Designing a nanobody against a RidA family protein

The surface this nanobody covers centres on one face of a helix, together with the strands and loops beside it, on a RidA family protein from Actinomycetota. It is mostly small or nonpolar side chains, with a few charges among them. The structures and binding effects described here are plausible, but all are computed and none is measured.

Target sequence: MTTRQTVEAAGEWGPKVGYSRAVRVGQHVHVAGTTSPGEGLEAQTRGALAIALGALAELGGTPEDVVRTRLYLTDVTQWEAAARAHGEIFGEIRPATTLLEVSKLIDADLLVELEVEAILP

Starting nanobody: QVQLVESGGGLVQPGGSLRLSCAASGFTLSDFNNYWVRQAPGKGPEWLSHMSRDGSTIKYTDSVKGRFTISRDNAKNTLYLQMNSLKPDDTAVYYCVAINYEILGLVYWGQGTQVTVSS

This is the structural model for those sequences.
């Protein structure tokens, strides 16, 4: 039997929307879409990655376990700023990465939302 | 105004002990998940231990389990890491980290405190 472990979303929105911050089943961890405020895309990406990695750590994962990242930008022409923050952590790990543009994120000041997937040993 | 300040690092011999402190100001630590993270020279960050907001969940990575103890004093708004049986491999900069998992998530890092384990 494969157990299901979660990191709870903060506040009331986890139960209302029906989502978890992160879910682990067996070796597989999926971290929900993550944002963080900050001045500019690089700072927001750095913050969001740290939050996502914190949730991964709560489920027993490390950055070296990350196999997939997805970055959703409101302005893809600024992609290099997101890539700099991503590269600080993943420059040697080099997960499969998607970077693309979306029309909106949930808050107008947000420039990036990202997802992280990991496979634990 | 928000600040995490680590202290208690230093030089210690193998087998020794240190207690790290992380004083928070400008926010309440128990509103956040709390973590200790270390970075050794030439290595990526290692997430050592964490404590949930209400203190009910405490976990450690295998490399420190049984030797390190995370604790928090909510009245002093301070997180601690008791480090026993220190080894040269524990040499690193140690960071206190606070994360909330709200939709507009927040992460705060301390500046780090150096721990050196050497004979």
């Amino acid at each position: 039997m494969t157990t299901r472990q979660t990191v709870e979303a903060a506040g009331e929105w986890g139960p209302k929307v029906g989502y978890s911050r992160a879910v682990r089943v067996g070796q597989h961890v999926h971290v929900a879409g993550t944002t963080s405020p900050g001045e500019g895309l690089e700072a927001q990406t750095r913050g969001a990655l740290a939050i996502a990695l914190g949730a991964l750590a709560e489920l027993g994962g490390t950055p070296e376990d990350v196999v997939r990242t997805r970055l959703y930008l409101t302005d893809v022409t600024q992609w290099e700023a997101a890539a700099r923050a991503h590269g600080e952590i993943f420059g040697e790990i080099r997960p499969a990465t998607t970077l693309l543009e979306v029309s909106k994120l949930i808050d107008a000041d947000l420039l990036v939302e990202l997802e992280v997937e990991a496979i634990l040993p | 105004q928000v600040q995490l300040v680590e202290s208690g690092g230093g030089l210690v011999q193998p087998g020794g002990s240190l207690r790290l402190s992380c004083a928070a100001s400008g926010f309440t630590l128990s509103d956040f998940n709390n973590y200790w993270v270390r970075q050794a020279p030439g290595k990526g960050p290692e997430w050592l231990s964490h404590m949930s907001r209400d203190g009910s969940t405490i976990k450690y990575t295998d490399s420190v389990k049984g030797r390190f103890t995370i604790s928090r004093d909510n009245a002093k708004n301070t997180l601690y890491l008791q480090m026993n049986s220190l080894k040269p491999d524990d040499t690193a900069v140690y960071y206190c980290v606070a994360i909330n998992y709200e939709i507009l998530g927040l992460v705060y890092w301390g500046q780090g405190t150096q721990v050196t384990v050497s004979s």

Residues are numbered sequentially along each chain, without an antibody numbering scheme. At the start, the nanobody's N33, Y35 and H50 gather around target E58 on the helix, while framework W47 lies against target L53, G54 and A57. The CDR3 loop supplies the rest: I99, Y101 and V107 meet target I51, and residues 102 to 106 reach across to the neighbouring strand and loops. Each round mutates the working design, the best so far, and is compared with it.

Round 1 tries H50N+G105Y, and predicted binding is reduced. H50 in CDR2 had rested against target E58, and the backbone of G105 in CDR3 had hydrogen-bonded to target S36. The variant cannot be placed reliably, so its contacts are unknown. Tyrosine may crowd a spot that glycine fitted, but the loss of the histidine ring could also matter.

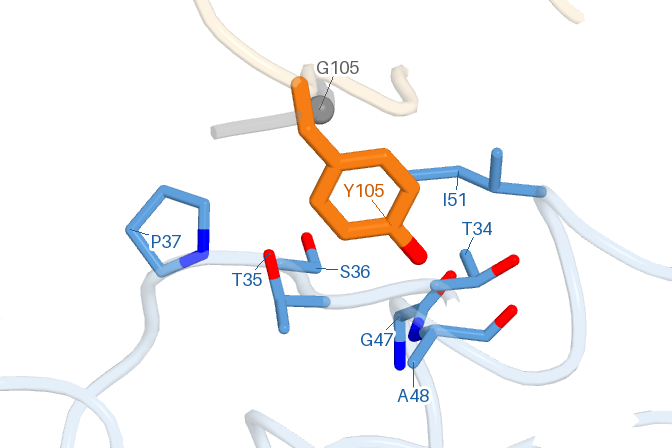
G105Y laid onto the earlier pose near target T35, S36, P37 and I51, with the old side chain gray, the new one orange and target residues blue. Throughout, dashed lines are the polar contacts of just the one model drawn; the discussion ignores those that don't recur across predictions.

In round 2, L104K scores above the starting design. Leucine at this CDR3 position lay against target loop residues D107 and L110. Lysine keeps both contacts, having a long hydrocarbon stem, and its positive tip adds a salt bridge to D107. That pairing probably explains the gain, even though nanobody N33 loses its hydrogen bond to target E58. This variant becomes the working design.

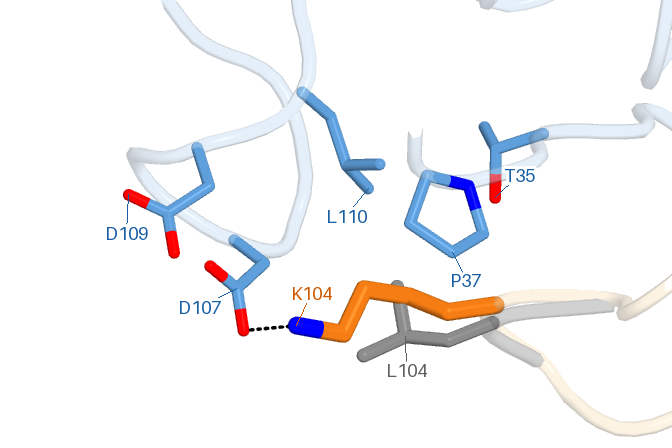
L104K beside target D107, D109 and L110.

Round 3 brings I103F+G105P, which improves predicted binding. I103 touched target W13 and made a backbone hydrogen bond to T35; the broader phenylalanine instead lies against W13, Y19 and I106, a nonpolar cluster well suited to a ring. Proline, which has no backbone NH, gives up glycine's hydrogen bonds to target T35 and S36, but rests on I51 and may stiffen CDR3. Nearby, nanobody N33 regains its bond to target E58, Y101 trades E58 for a hydrogen bond to the I51 backbone, and E102 gains a backbone bond to target R21, while K104 leaves target L110. Both mutations are carried forward, and their contributions cannot be separated.

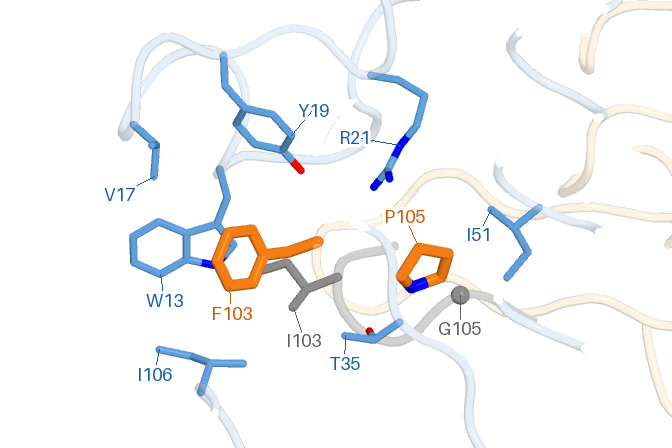
I103F+G105P among target W13, Y19, I51 and I106.

With R53L+P105F, round 4 scores far below the working design. R53 in CDR2 only grazed target A10, whereas P105 sat directly on target I51. No dependable pose emerges for the variant. A phenylalanine may be too large for proline's place, though the removal of arginine's charge is a second possible cause.

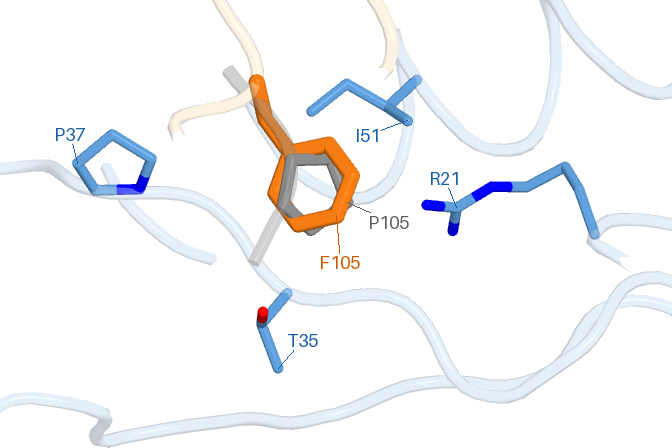
P105F near target R21, T35, P37 and I51.

Round 5 tests R53Y+P105F, and predicted binding is again greatly reduced. The same contacts with target A10 and I51 are at stake, and the new arrangement is again uncertain. Suspicion falls on the shared P105F, but both variants also remove R53, so neither isolates it.

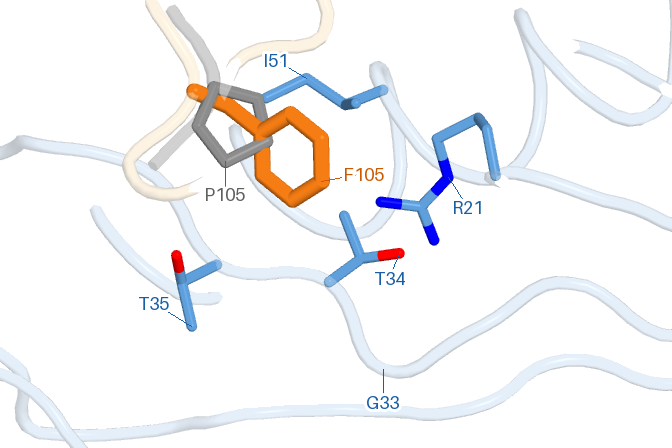
P105F near target G33, T34, T35 and I51.

Y101W+E102Y, in round 6, sharply reduces predicted binding. Y101 was nestled among target V7, R21, I51 and A55, with its backbone hydrogen-bonded to that of A10. E102 lay against A10 and bonded to R21 through its backbone. Enlarging both CDR3 neighbours may overfill this junction of strands and helix, although there is no trustworthy pose to confirm it.

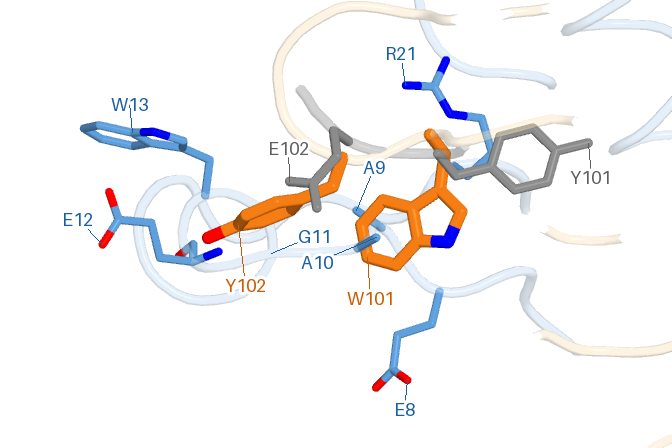
Y101W+E102Y laid onto the earlier pose, beside target A10, G11, W13 and R21.

Round 7 makes K104R+P105T and scores well below the working design. K104 had supplied the salt bridge to target D107, and P105 the contact with target I51; where their replacements sit is unresolved. Arginine keeps the charge but changes its shape and reach, while threonine removes proline's backbone constraint and adds a polar group. Either could unsettle the loop.

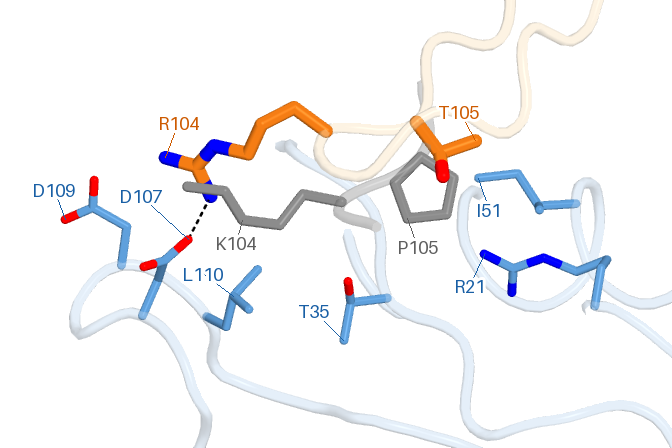
K104R+P105T with target T35, I51, D107 and L110.

In round 8, H50K+Y101L reduces predicted binding by a large margin. Lysine might seem a natural partner for target E58, which H50 touched, but the variant has no reliable placement in which to look for a salt bridge. Leucine, meanwhile, lacks the flat ring that Y101 set among target V7, R21, I51 and A55. Losing either ring may be responsible.

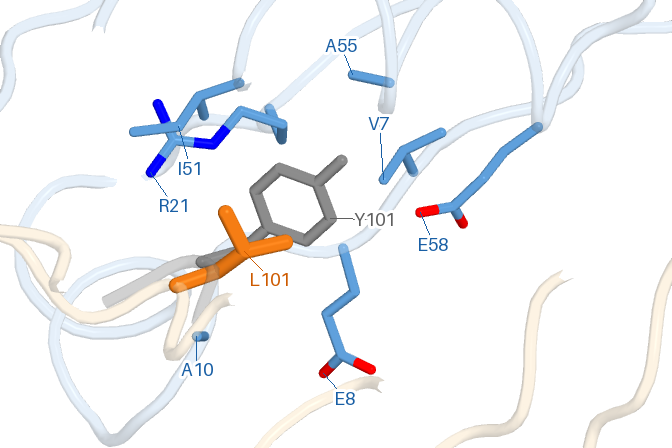
Y101L among target V7, R21, I51 and A55.

Round 9 tries Y101R alone, and it scores far below the working design. The new contacts cannot be assigned, but this time the loss belongs to a single position. A flexible, positive side chain is probably a poor match for a site lined by target V7, I51 and A55 and bordered by the equally positive R21.

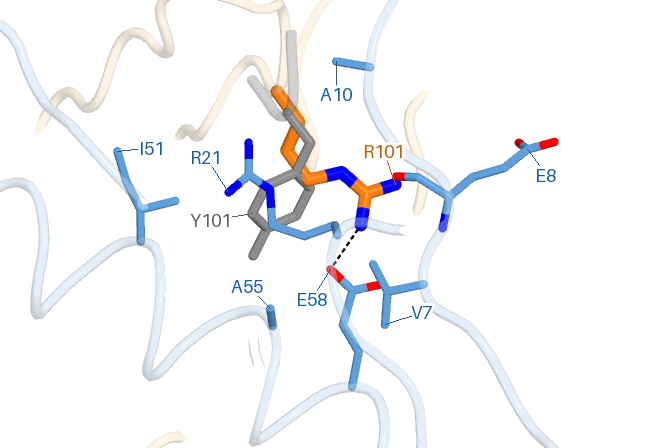
Y101R among target V7, R21, I51 and E58.

Predicted binding is heavily reduced by N33S+Y101V in round 10. N33 in CDR1 had hydrogen-bonded to target E58, and Y101 had filled the space between target V7 and the helix. Both replacements are shorter, so serine may fall short of its partner and valine may leave a cavity. Without a credible pose, these remain inferences.

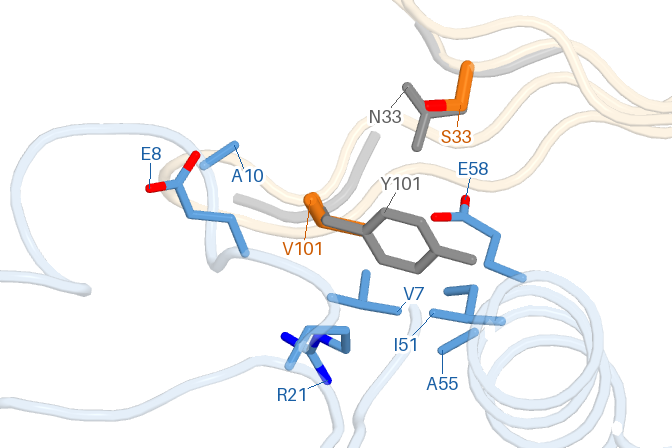
N33S+Y101V laid onto the earlier pose, near target V7, R21, A55 and E58.

Round 11 introduces E102W, which scores far below the working design. Tryptophan still lies against target A10, as glutamate did, but the backbone hydrogen bond to target R21 disappears. A side chain can affect a backbone contact: the bulky ring may shift the loop. The mutation also removes a negative charge from the vicinity of that arginine.

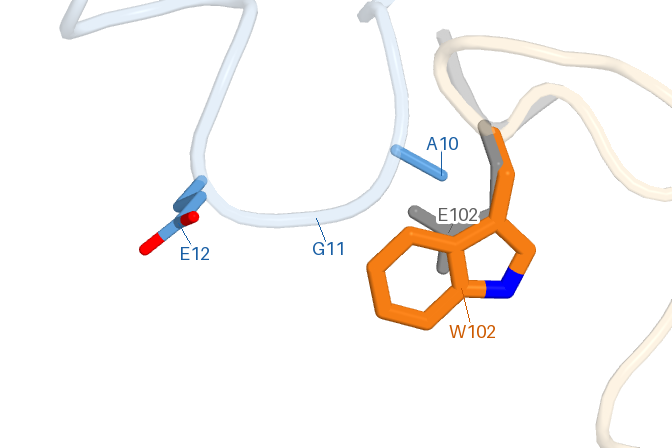
E102W beside target A10, G11 and E12.

In round 12, N33H+E102D leaves predicted binding much reduced. Histidine preserves the hydrogen bond to target E58 and adds some packing against it. Aspartate, one carbon shorter than glutamate, only brushes target A10, G11, Y19 and R21, and the backbone bond to R21 is gone. The contacts point toward position 102 and suggest that charge alone is insufficient there, though N33H may share the blame.

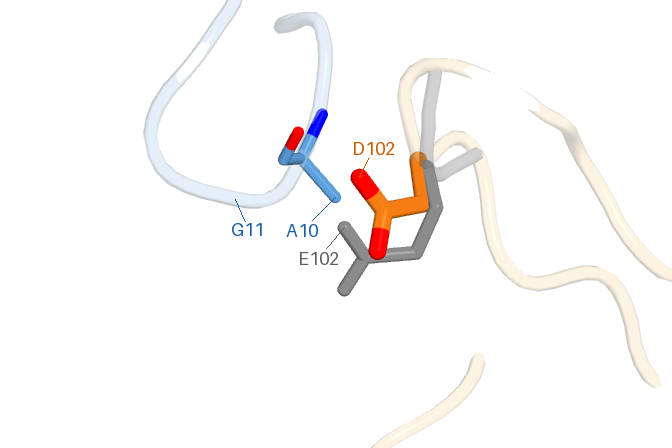
E102D beside target A10 and G11.

Round 13, L106G, scores below the working design. Leucine in CDR3 rested on target P37, whereas glycine makes only glancing contact with P37 and I51. The likely costs are a lost nonpolar contact and a more flexible loop, which is harder to hold in its bound shape.

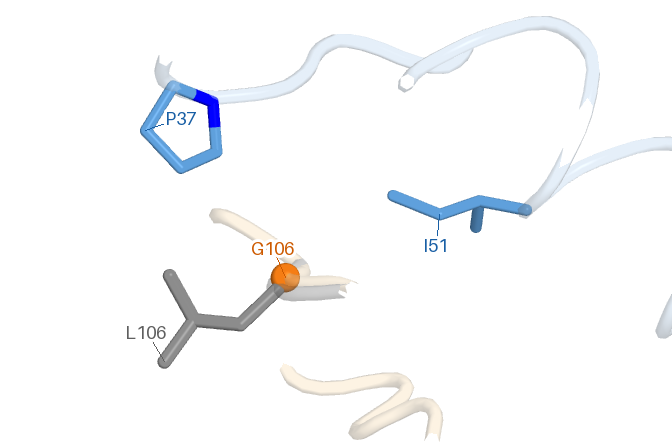
L106G near target P37 and I51.

Round 14 combines K104L+V107L, and predicted binding is improved. V107 touched target G47 and I51, and the longer leucine also covers A50 on the same helix face. Position 104 returns to leucine, surrendering its salt bridge and only skimming target T35, I106, D107 and L110. Nanobody E102 also loses its bond to target R21, and L106 its packing on target P37. Better coverage of the helix may outweigh these losses, especially as lysine beat leucine in round 2, but V107L is not tested alone. Both mutations enter the working design.

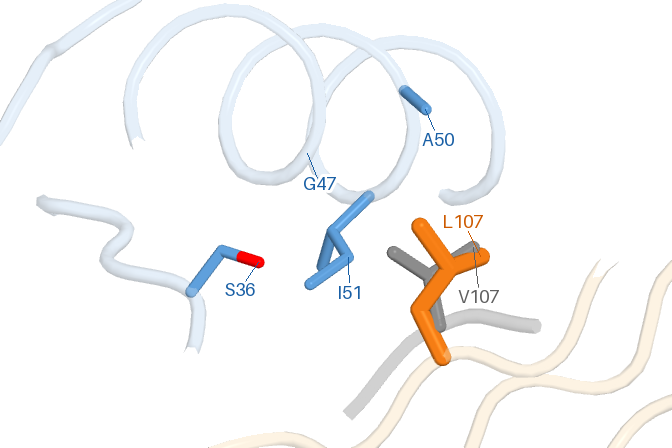
V107L against target G47, A50 and I51.

L107R follows in round 15 and greatly reduces predicted binding. Leucine had covered target G47, A50 and I51, a patch with no side chain to pair with a charge. The variant has no well-defined pose, but the cost of pulling arginine out of water onto such a surface is a reasonable explanation.

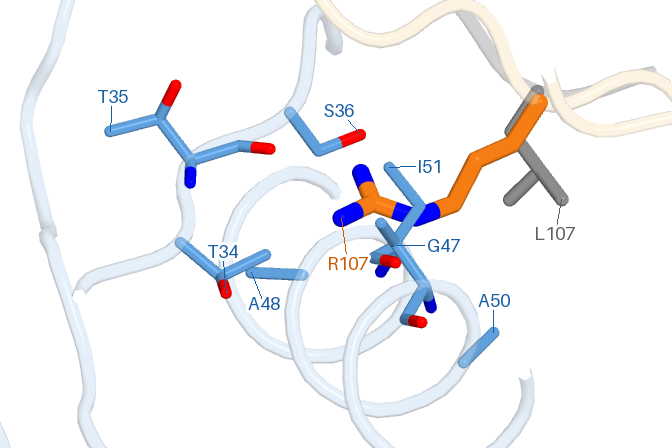
L107R laid onto the earlier pose, near target S36, G47, A50 and I51.

In round 16, I99Y+L107I scores far below the working design. Both original CDR3 residues pressed on target I51, and the variant's contacts are uncertain. Tyrosine may be too bulky at 99, while isoleucine branches closer to the backbone than leucine and may fit the helix differently. The pair does not reveal which matters more.

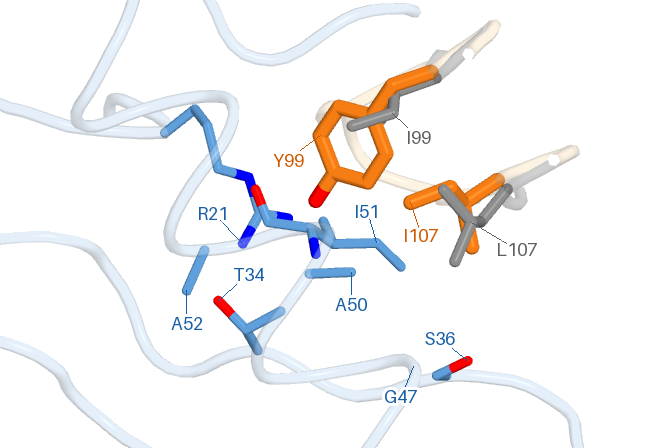
I99Y+L107I laid onto the earlier pose, near target R21, G47, A50 and I51.

Round 17 makes K59A+Y101F and scores above the working design. K59 in CDR2 hydrogen-bonded to the backbone of target E58, whereas alanine has no lasting contact. Phenylalanine keeps tyrosine's packing on target V7, R21, I51 and A55 and its backbone bond with A10, but without the hydroxyl it no longer bonds to the backbones of I51 and A55. Nanobody E102 recovers its bond to target R21. A plain ring may suit this largely nonpolar site, since burying a hydroxyl has a cost, but the contacts do not settle which mutation helps. Both are kept.

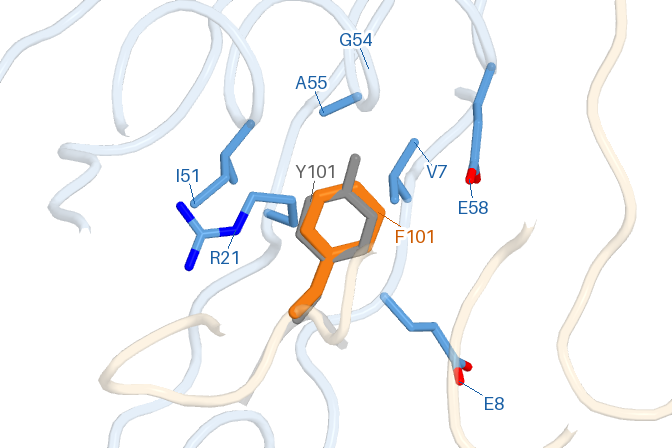
Y101F among target V7, R21, I51 and A55.

With R53E+L104M in round 18, predicted binding is reduced. Reversing the charge at 53 removes a faint contact with target A10. Methionine sits more fully against target D107 and L110 than leucine did, yet nanobody N33 loses its hydrogen bond to target E58. That bond was also lost in the favourable round 2, so the contacts offer no clear explanation.

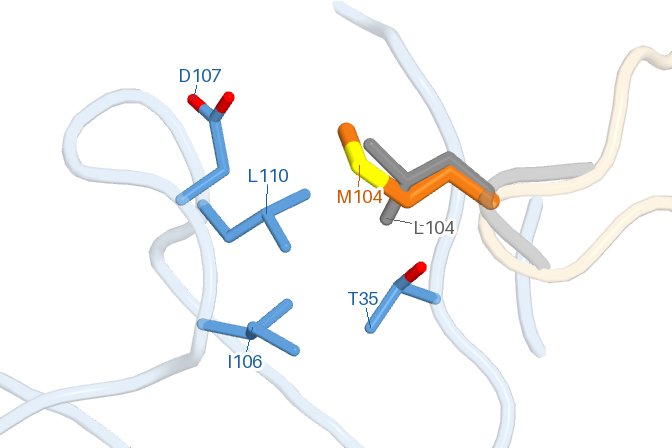
L104M near target T35, I106, D107 and L110.

The best design overall is the one from round 17, which scores far above the start. It carries K59A+Y101F+I103F+G105P+V107L, with position 104 back at its original leucine, and its interface is predicted with confidence.

Final nanobody: QVQLVESGGGLVQPGGSLRLSCAASGFTLSDFNNYWVRQAPGKGPEWLSHMSRDGSTIAYTDSVKGRFTISRDNAKNTLYLQMNSLKPDDTAVYYCVAINFEFLPLLYWGQGTQVTVSS

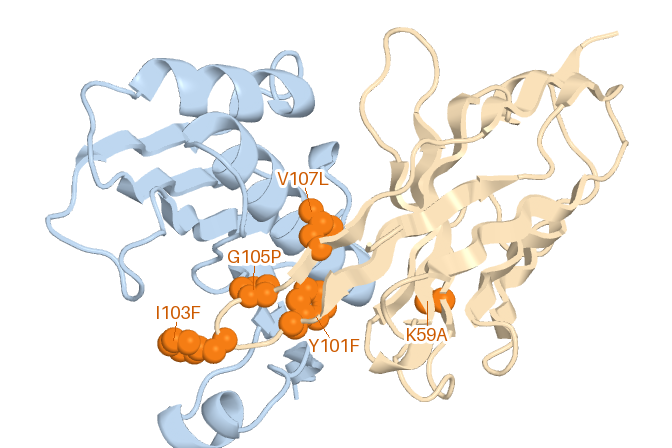
The final complex, with the target pale blue, the nanobody pale orange and side chains that differ from the start as orange spheres.

On this target, the predictions favour a CDR3 that fits closely shaped nonpolar side chains around target I51. Nanobody position 101 does best with a six-membered aromatic ring between target V7, R21, I51 and A55. Phenylalanine at 103, against target W13, Y19 and I106, is favoured together with proline at 105, while I99 and L107 complete the cover of the helix. Framework W47 and W109 add packing there in the final model, and N33, Y35 and H50 provide polar and aromatic partners for target E58.

Toward the edges, the predictions favour keeping glutamate at 102 and leucine at 106. Lysine at 104 can usefully pair with target D107, though the best design does without it. The clearest things to avoid are arginine at 101 or 107, tryptophan at 102 and glycine at 106. Paired mutations also argue, less directly, against replacing the ring at 101 with a larger or aliphatic side chain, shortening 102, or putting a bulky aromatic at 99 or 105.